Biochemist: The target is a CdiI immunity protein domain-containing protein from Luteimonas.

Target sequence: MSDFPALRNFLSAYFHQDWAVEHDTPGAVVDYFVEGESALQVAQLRDEIARLLEQGLDEDELAGQVRDLGSEYDPSLDGGNYQEWLRDIEERLTA

Starting binder sequence: MDPELRRLIEALVEAVARGDRRAILRTSERIYYRFRAEYERDPDLRYLVLLALGAAEYGTPHHYRMFAYYARKLGIEVPEEILRR

Modelled complex:
């Protein structure tokens, strides 16, 4: 078990190699996750994202951690970065 | 594909189909330890195993559907029971 079990589930199960076949945007994936997972799991994911962001990792370190947890989405392809993407997810989970 | 790896994947599919958490964990561990190099270089195998573990822990319809998707990519037949979970 990693230190980020909810984040690993989120990234590996929902941002797998072919995620874009079924979803138009990363935000649509987040909405789909919220629809299918328990409120407890959603809250745990939000807390784990906050914990990861608090580590003060630079972009390369953050990208490495997120890829190691199973993400195939690379936010730089849409002109963003991993820190911005994780903060966007966190905000989306709070709304 | 190595015949032992194929047999382990088939066993994993059967374990997922019957919802056998202990069999899922045991078989995933055997794939990881016996076929580490294949696991690390083949994203289809890697996501298959990660989704099996997710099915054992969280069991959402998403986990079962995507596990079946990756099993089919690897050429393994998937029992209908998985798609009805």
């Amino acid at each position: 078990m990693s230190d980020f079990p909810a984040l690993r589930n989120f990234l590996s199960a929902y941002f797998h190699q072919d995620w874009a076949v079924e979803h138009d945007t990363p935000g649509a994936v987040v909405d789909y996750f919220v629809e299918g997972e328990s409120a407890l799991q959603v809250a745990q994911l939000r807390d784990e994202i906050a914990r990861l962001l608090e580590q003060g990792l630079d972009e390369d370190e953050l990208a490495g951690q997120v890829r190691d947890l199973g993400s195939e989405y690379d936010p730089s392809l849409d002109g963003g970065n991993y820190q911005e993407w994780l903060r966007d997810i966190e905000e989306r989970l709070t709304a | 594909m190595d015949p032992e790896l194929r047999r382990l994947i088939e066993a994993l599919v059967e374990a997922v189909a019957r919802g056998d958490r202990r069999a899922i964990l045991r078989t995933s561990e055997r794939i990881y330890y016996r076929f580490r190099a294949e696991y690390e270089r083949d994203p289809d195998l890697r996501y298959l195993v990660l989704l099996a573990l997710g099915a054992a822990e969280y069991g959402t319809p998403h986990h079962y559907r995507m596990f079946a998707y990756y099993a089919r990519k690897l050429g393994i037949e998937v029992p209908e029971e998985i798609l009805r979970r």

Structural biologist: All the structures and outcomes here are computed predictions, not laboratory measurements.

Biochemist: Tyr58, in the binder's fourth helix, rests against target Asn9 and Gln41. Is Tyr58Phe predicted to hold the target more firmly than the starting design does?

Structural biologist: Yes, more firmly, so it becomes the parent, the best design so far. Phenylalanine keeps both contacts, suggesting that the ring matters and the hydroxyl is dispensable.

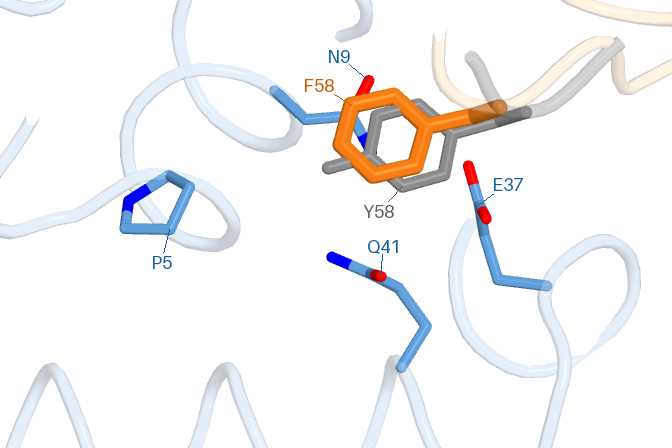
Tyr58Phe near target Asn9 and Gln41, with the old side chain gray, the new one orange and target residues blue. These views use one predicted model apiece and draw its polar contacts as dashes; the discussion ignores those that don't recur across predictions.

Biochemist: Leu50, in the same helix, only grazes target Ser12. Should Leu50Val help, hurt or be neutral?

Structural biologist: It hurts predicted binding badly, and the parent stays. No reliable bound arrangement emerges. So light a contact hardly explains that, though valine's shorter reach or lower helix propensity might.

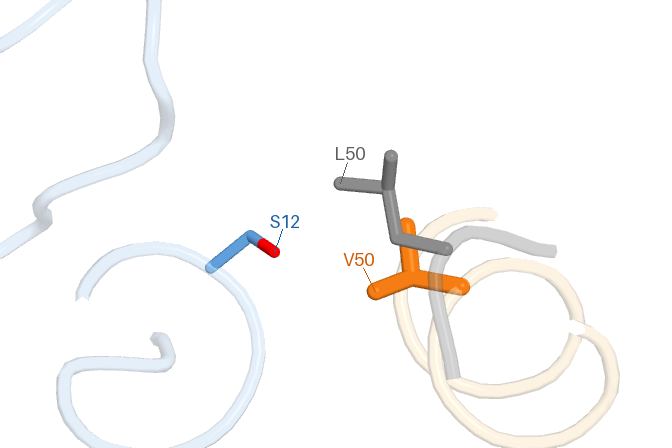
Leu50Val beside target Ser12.

Biochemist: Tyr47, also in that helix, lies against target Ser12, His16, Gln17 and Glu72, hydrogen bonding to Glu72 and the Gly70 backbone. Does Tyr47Val enhance predicted affinity?

Structural biologist: No, it is greatly diminished, so tyrosine stays. The binder's placement becomes uncertain, probably because valine can neither span these target loops nor supply the hydrogen bonds.

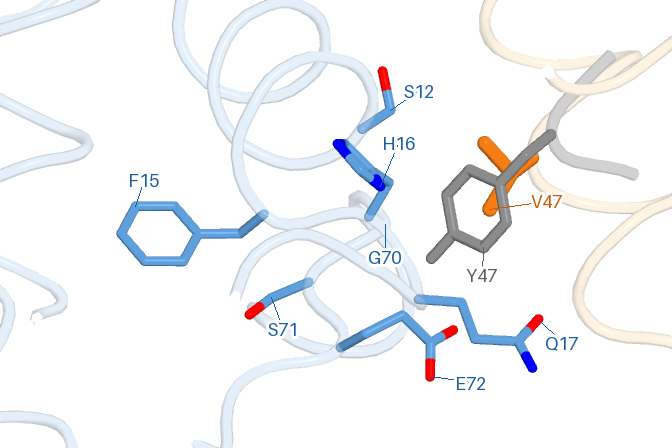
Tyr47Val among target Ser12, His16, Gln17, Gly70 and Glu72.

Biochemist: In the binder's fifth helix, His63 hydrogen bonds to target Asn9, and Met66 touches target His16. Do His63Asn and Met66Trp together improve modelled binding?

Structural biologist: Yes, greatly, and both carry forward. Asn63 keeps the Asn9 bond, while Trp66 covers His16 and reaches target Glu22. Binder Tyr47, Leu50 and Phe58 gain contacts with target Gly70, Arg8 and Pro5, respectively, though binder His62 loses its bond to target Tyr32. The broad indole may fill the interface better, but neither substitution can be credited separately.

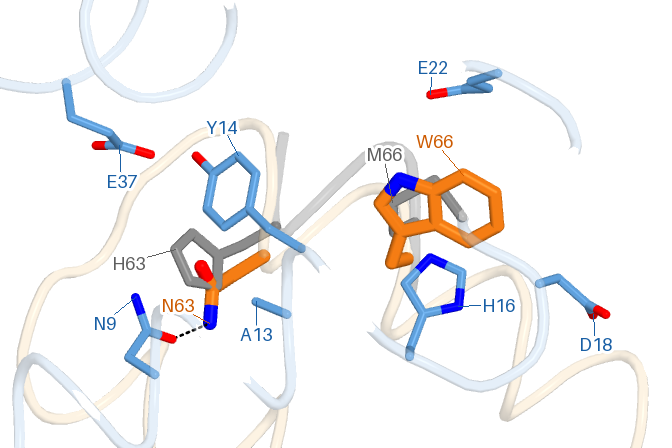
His63Asn and Met66Trp with target Asn9, His16 and Glu22.

Biochemist: Leu51, in the fourth helix, sits against target Ala13. Where does the prediction put Leu51Ile: stronger binder, weaker binder or no change?

Structural biologist: Stronger binder, and the new parent. Isoleucine still meets Ala13, and binder Phe58 now reaches target Gln44. The different branching may seat the helix more snugly.

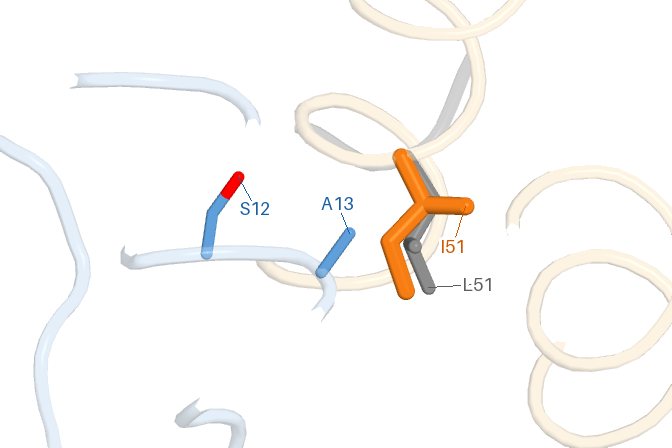
Leu51Ile beside target Ser12 and Ala13.

Biochemist: Pro43, earlier in that helix, touches target Gln17. Does Pro43Ser weaken or strengthen the predicted association?

Structural biologist: It does neither, so proline stays. Serine hydrogen bonds to Gln17, and binder Leu25 picks up target Met1. Trading packing for a hydrogen bond seems an even exchange here.

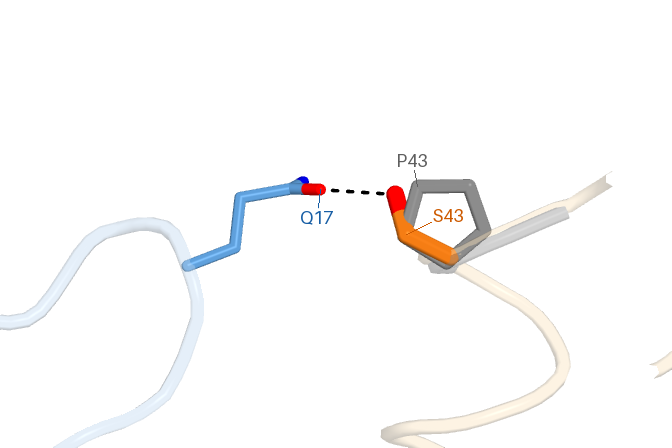
Pro43Ser beside target Gln17.

Biochemist: Tyr69, in the fifth helix, leans on target Asp18 and hydrogen bonds to it. I'm curious whether Tyr69Met gives a firmer modelled grip.

Structural biologist: No, about as firm, and the parent stands. Methionine makes no lasting target contact, but binder Trp66 now touches Asp18 and binder Tyr70 hydrogen bonds to it, perhaps compensating.

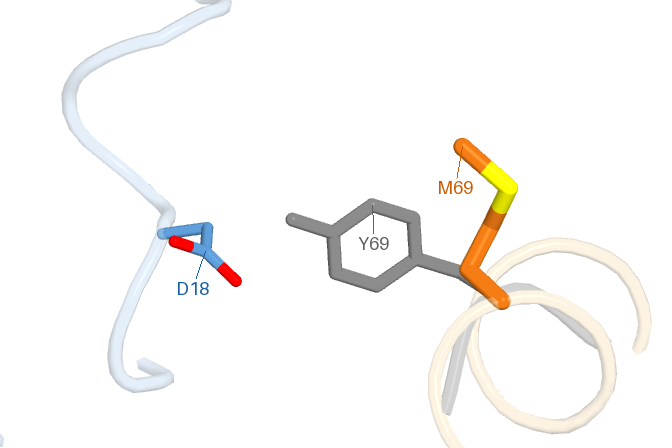
Tyr69Met near target Asp18.

Biochemist: Lys73, further along that helix, forms a salt bridge with target Asp18. How would you rate Lys73Arg: helpful, harmful or neutral?

Structural biologist: Neutral in the prediction, so lysine remains. Arginine keeps the charge but only brushes target Gln17 and Asp18, hinting that the bridge contributes little.

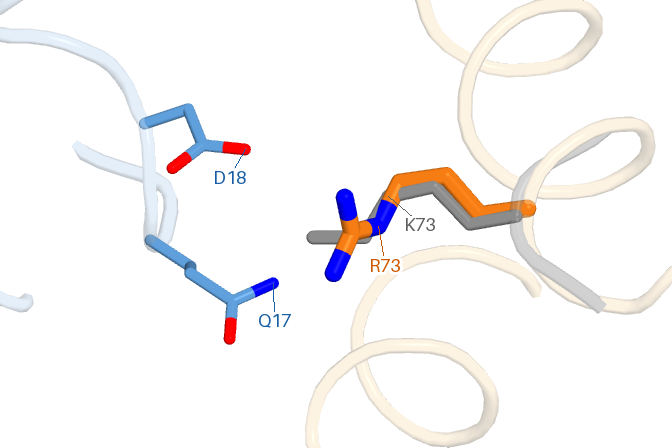
Lys73Arg near target Gln17 and Asp18.

Biochemist: This step pairs Tyr47Asp with Phe58Tyr. Tyr47 spans the target's His16 and Glu72 loops, while Phe58 contacts target Pro5, Ala6, Asn9, Gln41 and Gln44. Is computed affinity enhanced?

Structural biologist: No, sharply diminished, and neither is kept. Asp47 touches His16 and bonds to the Gln17 backbone, but loses the bonds to Gly70 and Glu72 and puts negative charge near Glu72. Tyr58 loses Gln44 and bonds to the Ala6 backbone. I suspect the aspartate, though this step cannot separate them.

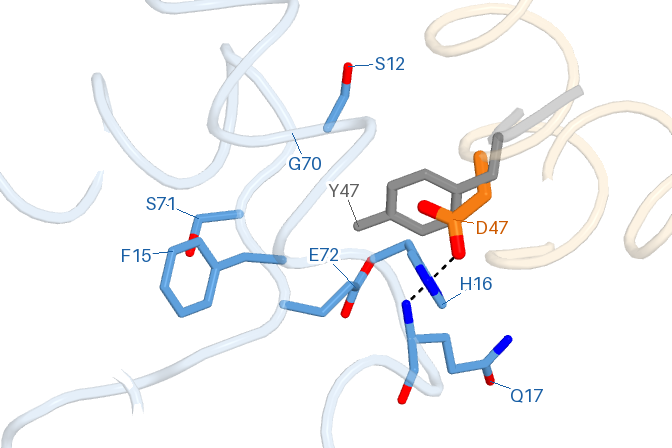
Tyr47Asp among target His16, Gln17, Gly70 and Glu72.

Biochemist: With the parent's Tyr47 still bonded to target Gly70 and Glu72, is Tyr47Glu an improvement in predicted binding?

Structural biologist: No, a large regression, and it is dropped. Glutamate touches target His16 and Gln17, and both it and the binder's Pro43 backbone hydrogen bond to Gln17. But the tyrosine's bonds are gone, and the carboxylate probably repels Glu72.

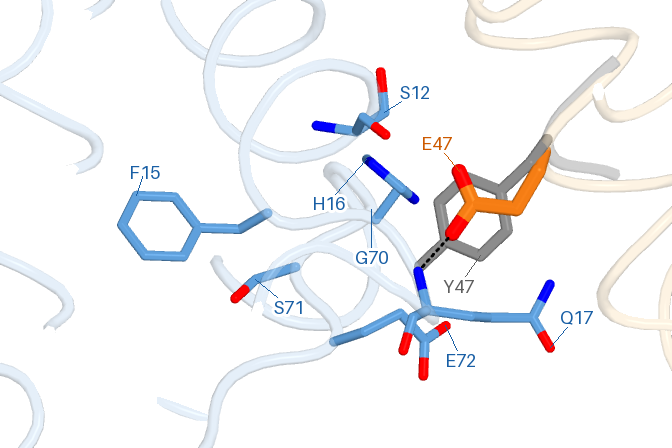
Tyr47Glu among target His16, Gln17 and Glu72.

Biochemist: Lys73Gln removes the binder charge that pairs with target Asp18. Is it expected to bind more strongly, more weakly or the same?

Structural biologist: The same, so the parent is unchanged. Glutamine finds no stable partner, and binder Asp44 loses its hydrogen bond to target Gln17. Neither interaction appears essential.

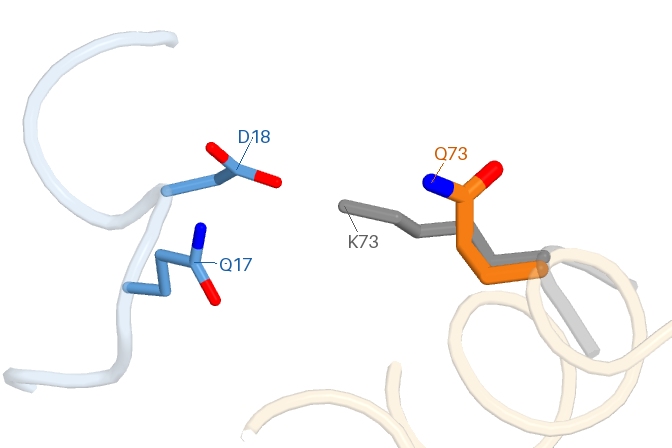
Lys73Gln near target Gln17 and Asp18.

Biochemist: Now Tyr47Asp comes alone, replacing the ring that lies between target His16 and Glu72. Does the modelled association strengthen or weaken?

Structural biologist: It weakens greatly, so tyrosine remains. Aspartate again meets His16 and the Gln17 backbone, with its charge close to Glu72. Binder Tyr70 gains a bond to the target's Asp18 backbone, while Phe58 loses target Gln44. This substitution suffices for a large loss without Phe58Tyr. Since uncharged valine also fares badly, losing tyrosine probably matters beyond any repulsion.

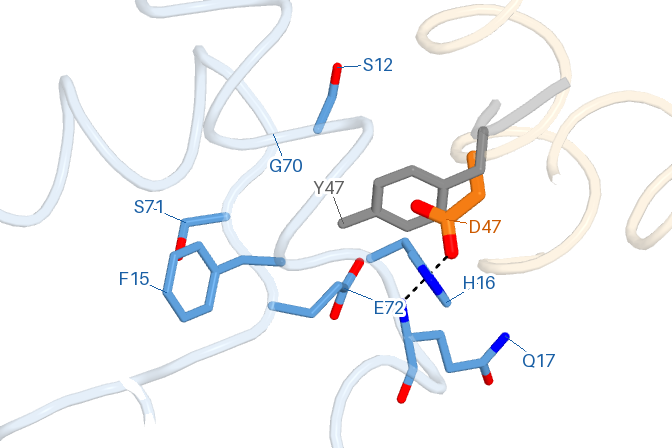
Tyr47Asp among target Ser12, His16, Gln17 and Glu72.

Biochemist: Binder Phe58 covers target Pro5, Ala6, Asn9, Gln41 and Gln44. Would Phe58Leu leave the target more firmly bound in the prediction?

Structural biologist: No, less firmly, and phenylalanine stays. Leucine retains only Asn9 and Gln41, and binder Leu50 loses target Arg8. Leucine is hydrophobic but seems too small for this patch.

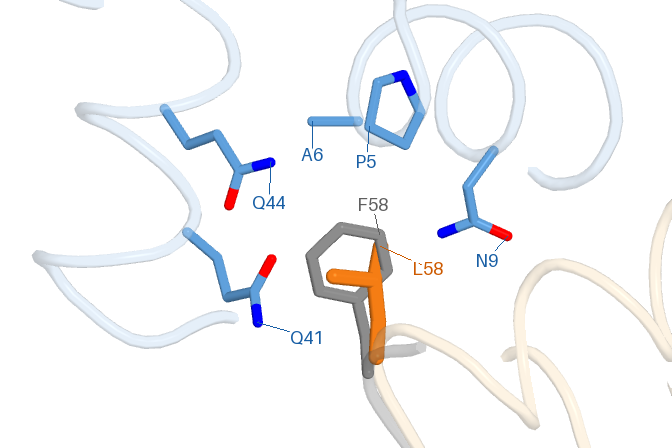
Phe58Leu with target Pro5, Ala6, Asn9, Gln41 and Gln44.

Biochemist: Thr60, in the loop between the binder's fourth and fifth helices, touches target Glu37 and hydrogen bonds to it. Does Thr60Glu help, hurt or make no difference?

Structural biologist: It hurts predicted binding severely and is set aside. There is no trustworthy complex to inspect, but a longer, negative side chain would plausibly crowd and repel Glu37.

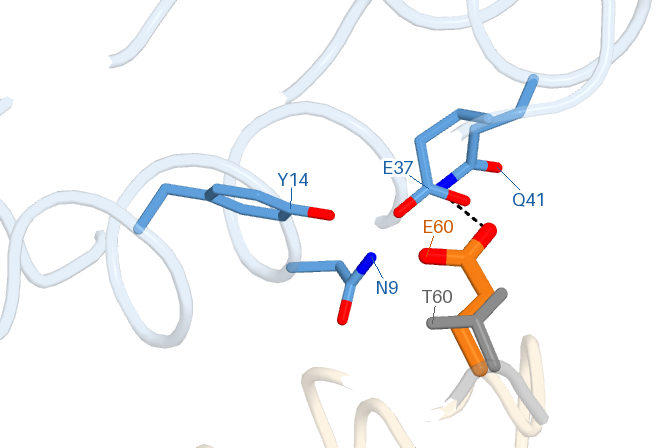
Thr60Glu near target Glu37 and Gln41.

Biochemist: At that same contact with target Glu37, does Thr60Ser show higher computed affinity than the parent?

Structural biologist: Yes, higher, and it carries forward. Serine no longer packs against Glu37, but keeps the hydrogen bond and adds one to target Gln41. Shedding the methyl may let the hydroxyl reach both.

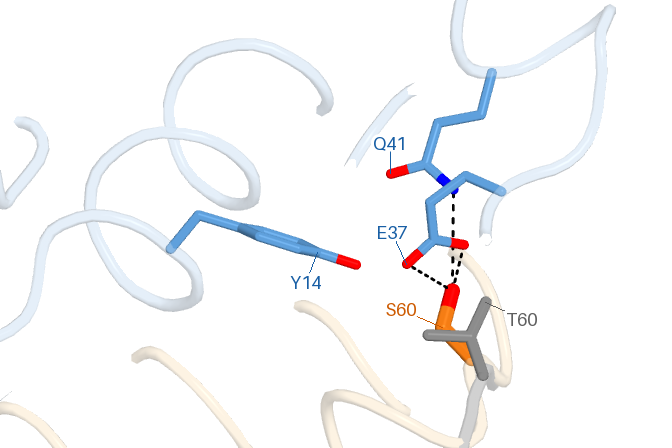
Thr60Ser with target Tyr14, Glu37 and Gln41.

Biochemist: Gly54, in the binder's fourth helix, makes only faint contact with target Asn9. Does Gly54Ala improve predicted binding?

Structural biologist: No, it is a major regression, so glycine stays. No dependable binding geometry appears. Alanine usually favors helices, so I infer that even a methyl is too bulky this close to the target.

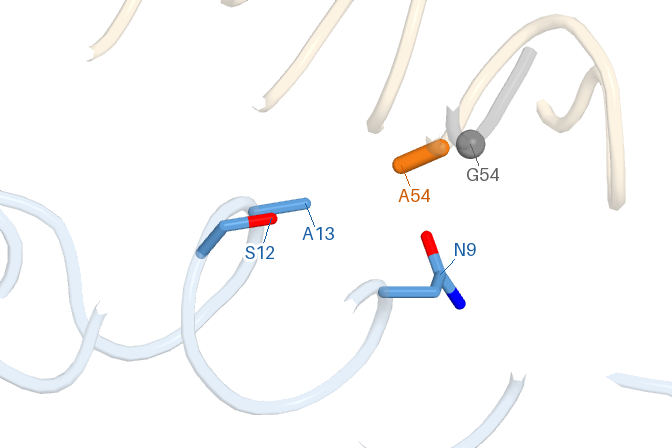
Gly54Ala facing target Asn9, Ser12 and Ala13.

Biochemist: Lys73Leu puts a nonpolar side chain in place of the lysine paired with target Asp18. Which bin does the prediction choose: stronger, weaker or no change?

Structural biologist: No change, and lysine is retained. Leucine has no persistent target contact. As with arginine and glutamine, giving up the salt bridge costs little, perhaps because water competes for those charges.

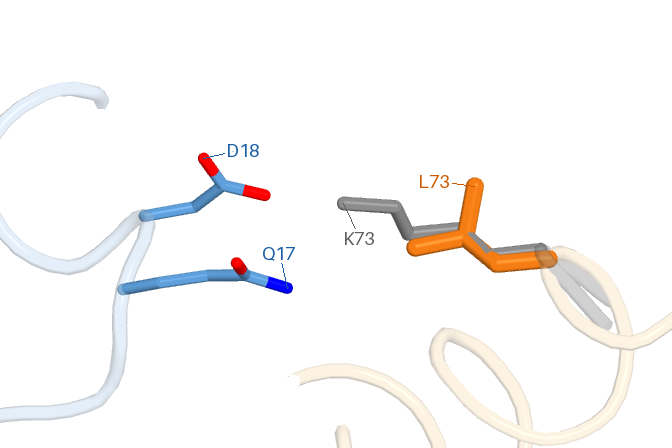
Lys73Leu near target Gln17 and Asp18.

Biochemist: Phe58His changes the binder ring lying across target Pro5, Ala6, Asn9, Gln41 and Gln44. Does it weaken or strengthen the computed association?

Structural biologist: It weakens it greatly and is not kept. Histidine holds only Asn9 and Gln41. Binder Glu57 loses target Pro5, although binder His62 gains contact with target Tyr32. Leucine keeps the same partners at a smaller cost, so histidine's polarity probably adds to the loss of coverage.

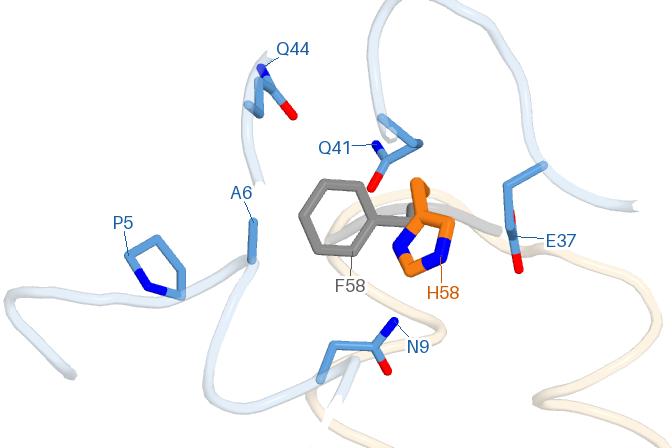
Phe58His with target Pro5, Ala6, Asn9, Gln41 and Gln44.

Biochemist: Which design comes out best overall?

Structural biologist: The one combining Leu51Ile, Tyr58Phe, Thr60Ser, His63Asn and Met66Trp. It is predicted to bind far better than the starting design, with a confidently modelled interface.

Final binder sequence: MDPELRRLIEALVEAVARGDRRAILRTSERIYYRFRAEYERDPDLRYLVLIALGAAEFGSPHNYRWFAYYARKLGIEVPEEILRR

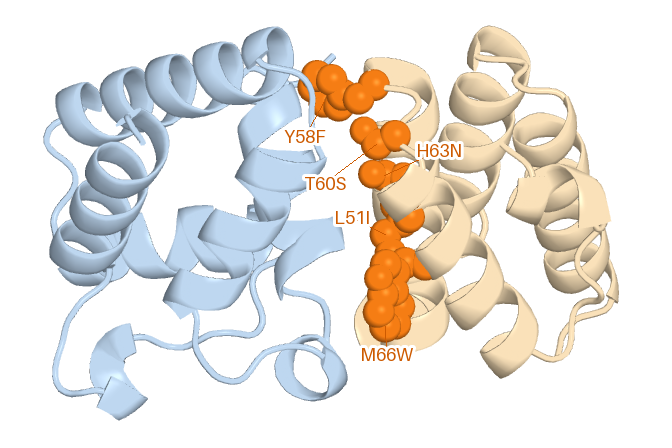
The whole final complex, with the target pale blue, the binder pale orange and side chains that differ from the start as orange spheres.

Biochemist: What does this target want from a binder?

Structural biologist: The predictions favor well-fitted aromatic side chains: Tyr47 linking the target's His16 loop to Gly70 and Glu72, and Phe58 spanning the patch from target Pro5 to Gln44. Between them, the binder does best with Leu50, Ile51 and Gly54 along the target helix bearing Asn9 and Ala13. Position 60 favors a small hydroxyl that reaches target Glu37 and Gln41. Asn63 and Trp66 are favored as a pair, facing target Asn9, His16 and Glu22. Binder positions 43, 69 and 73 tolerate the substitutions tried.

The predictions argue against acidic residues at 47 or 60, near the target's glutamates, against valine at 47 or 50, against smaller or more polar side chains at 58, and against even a methyl at 54.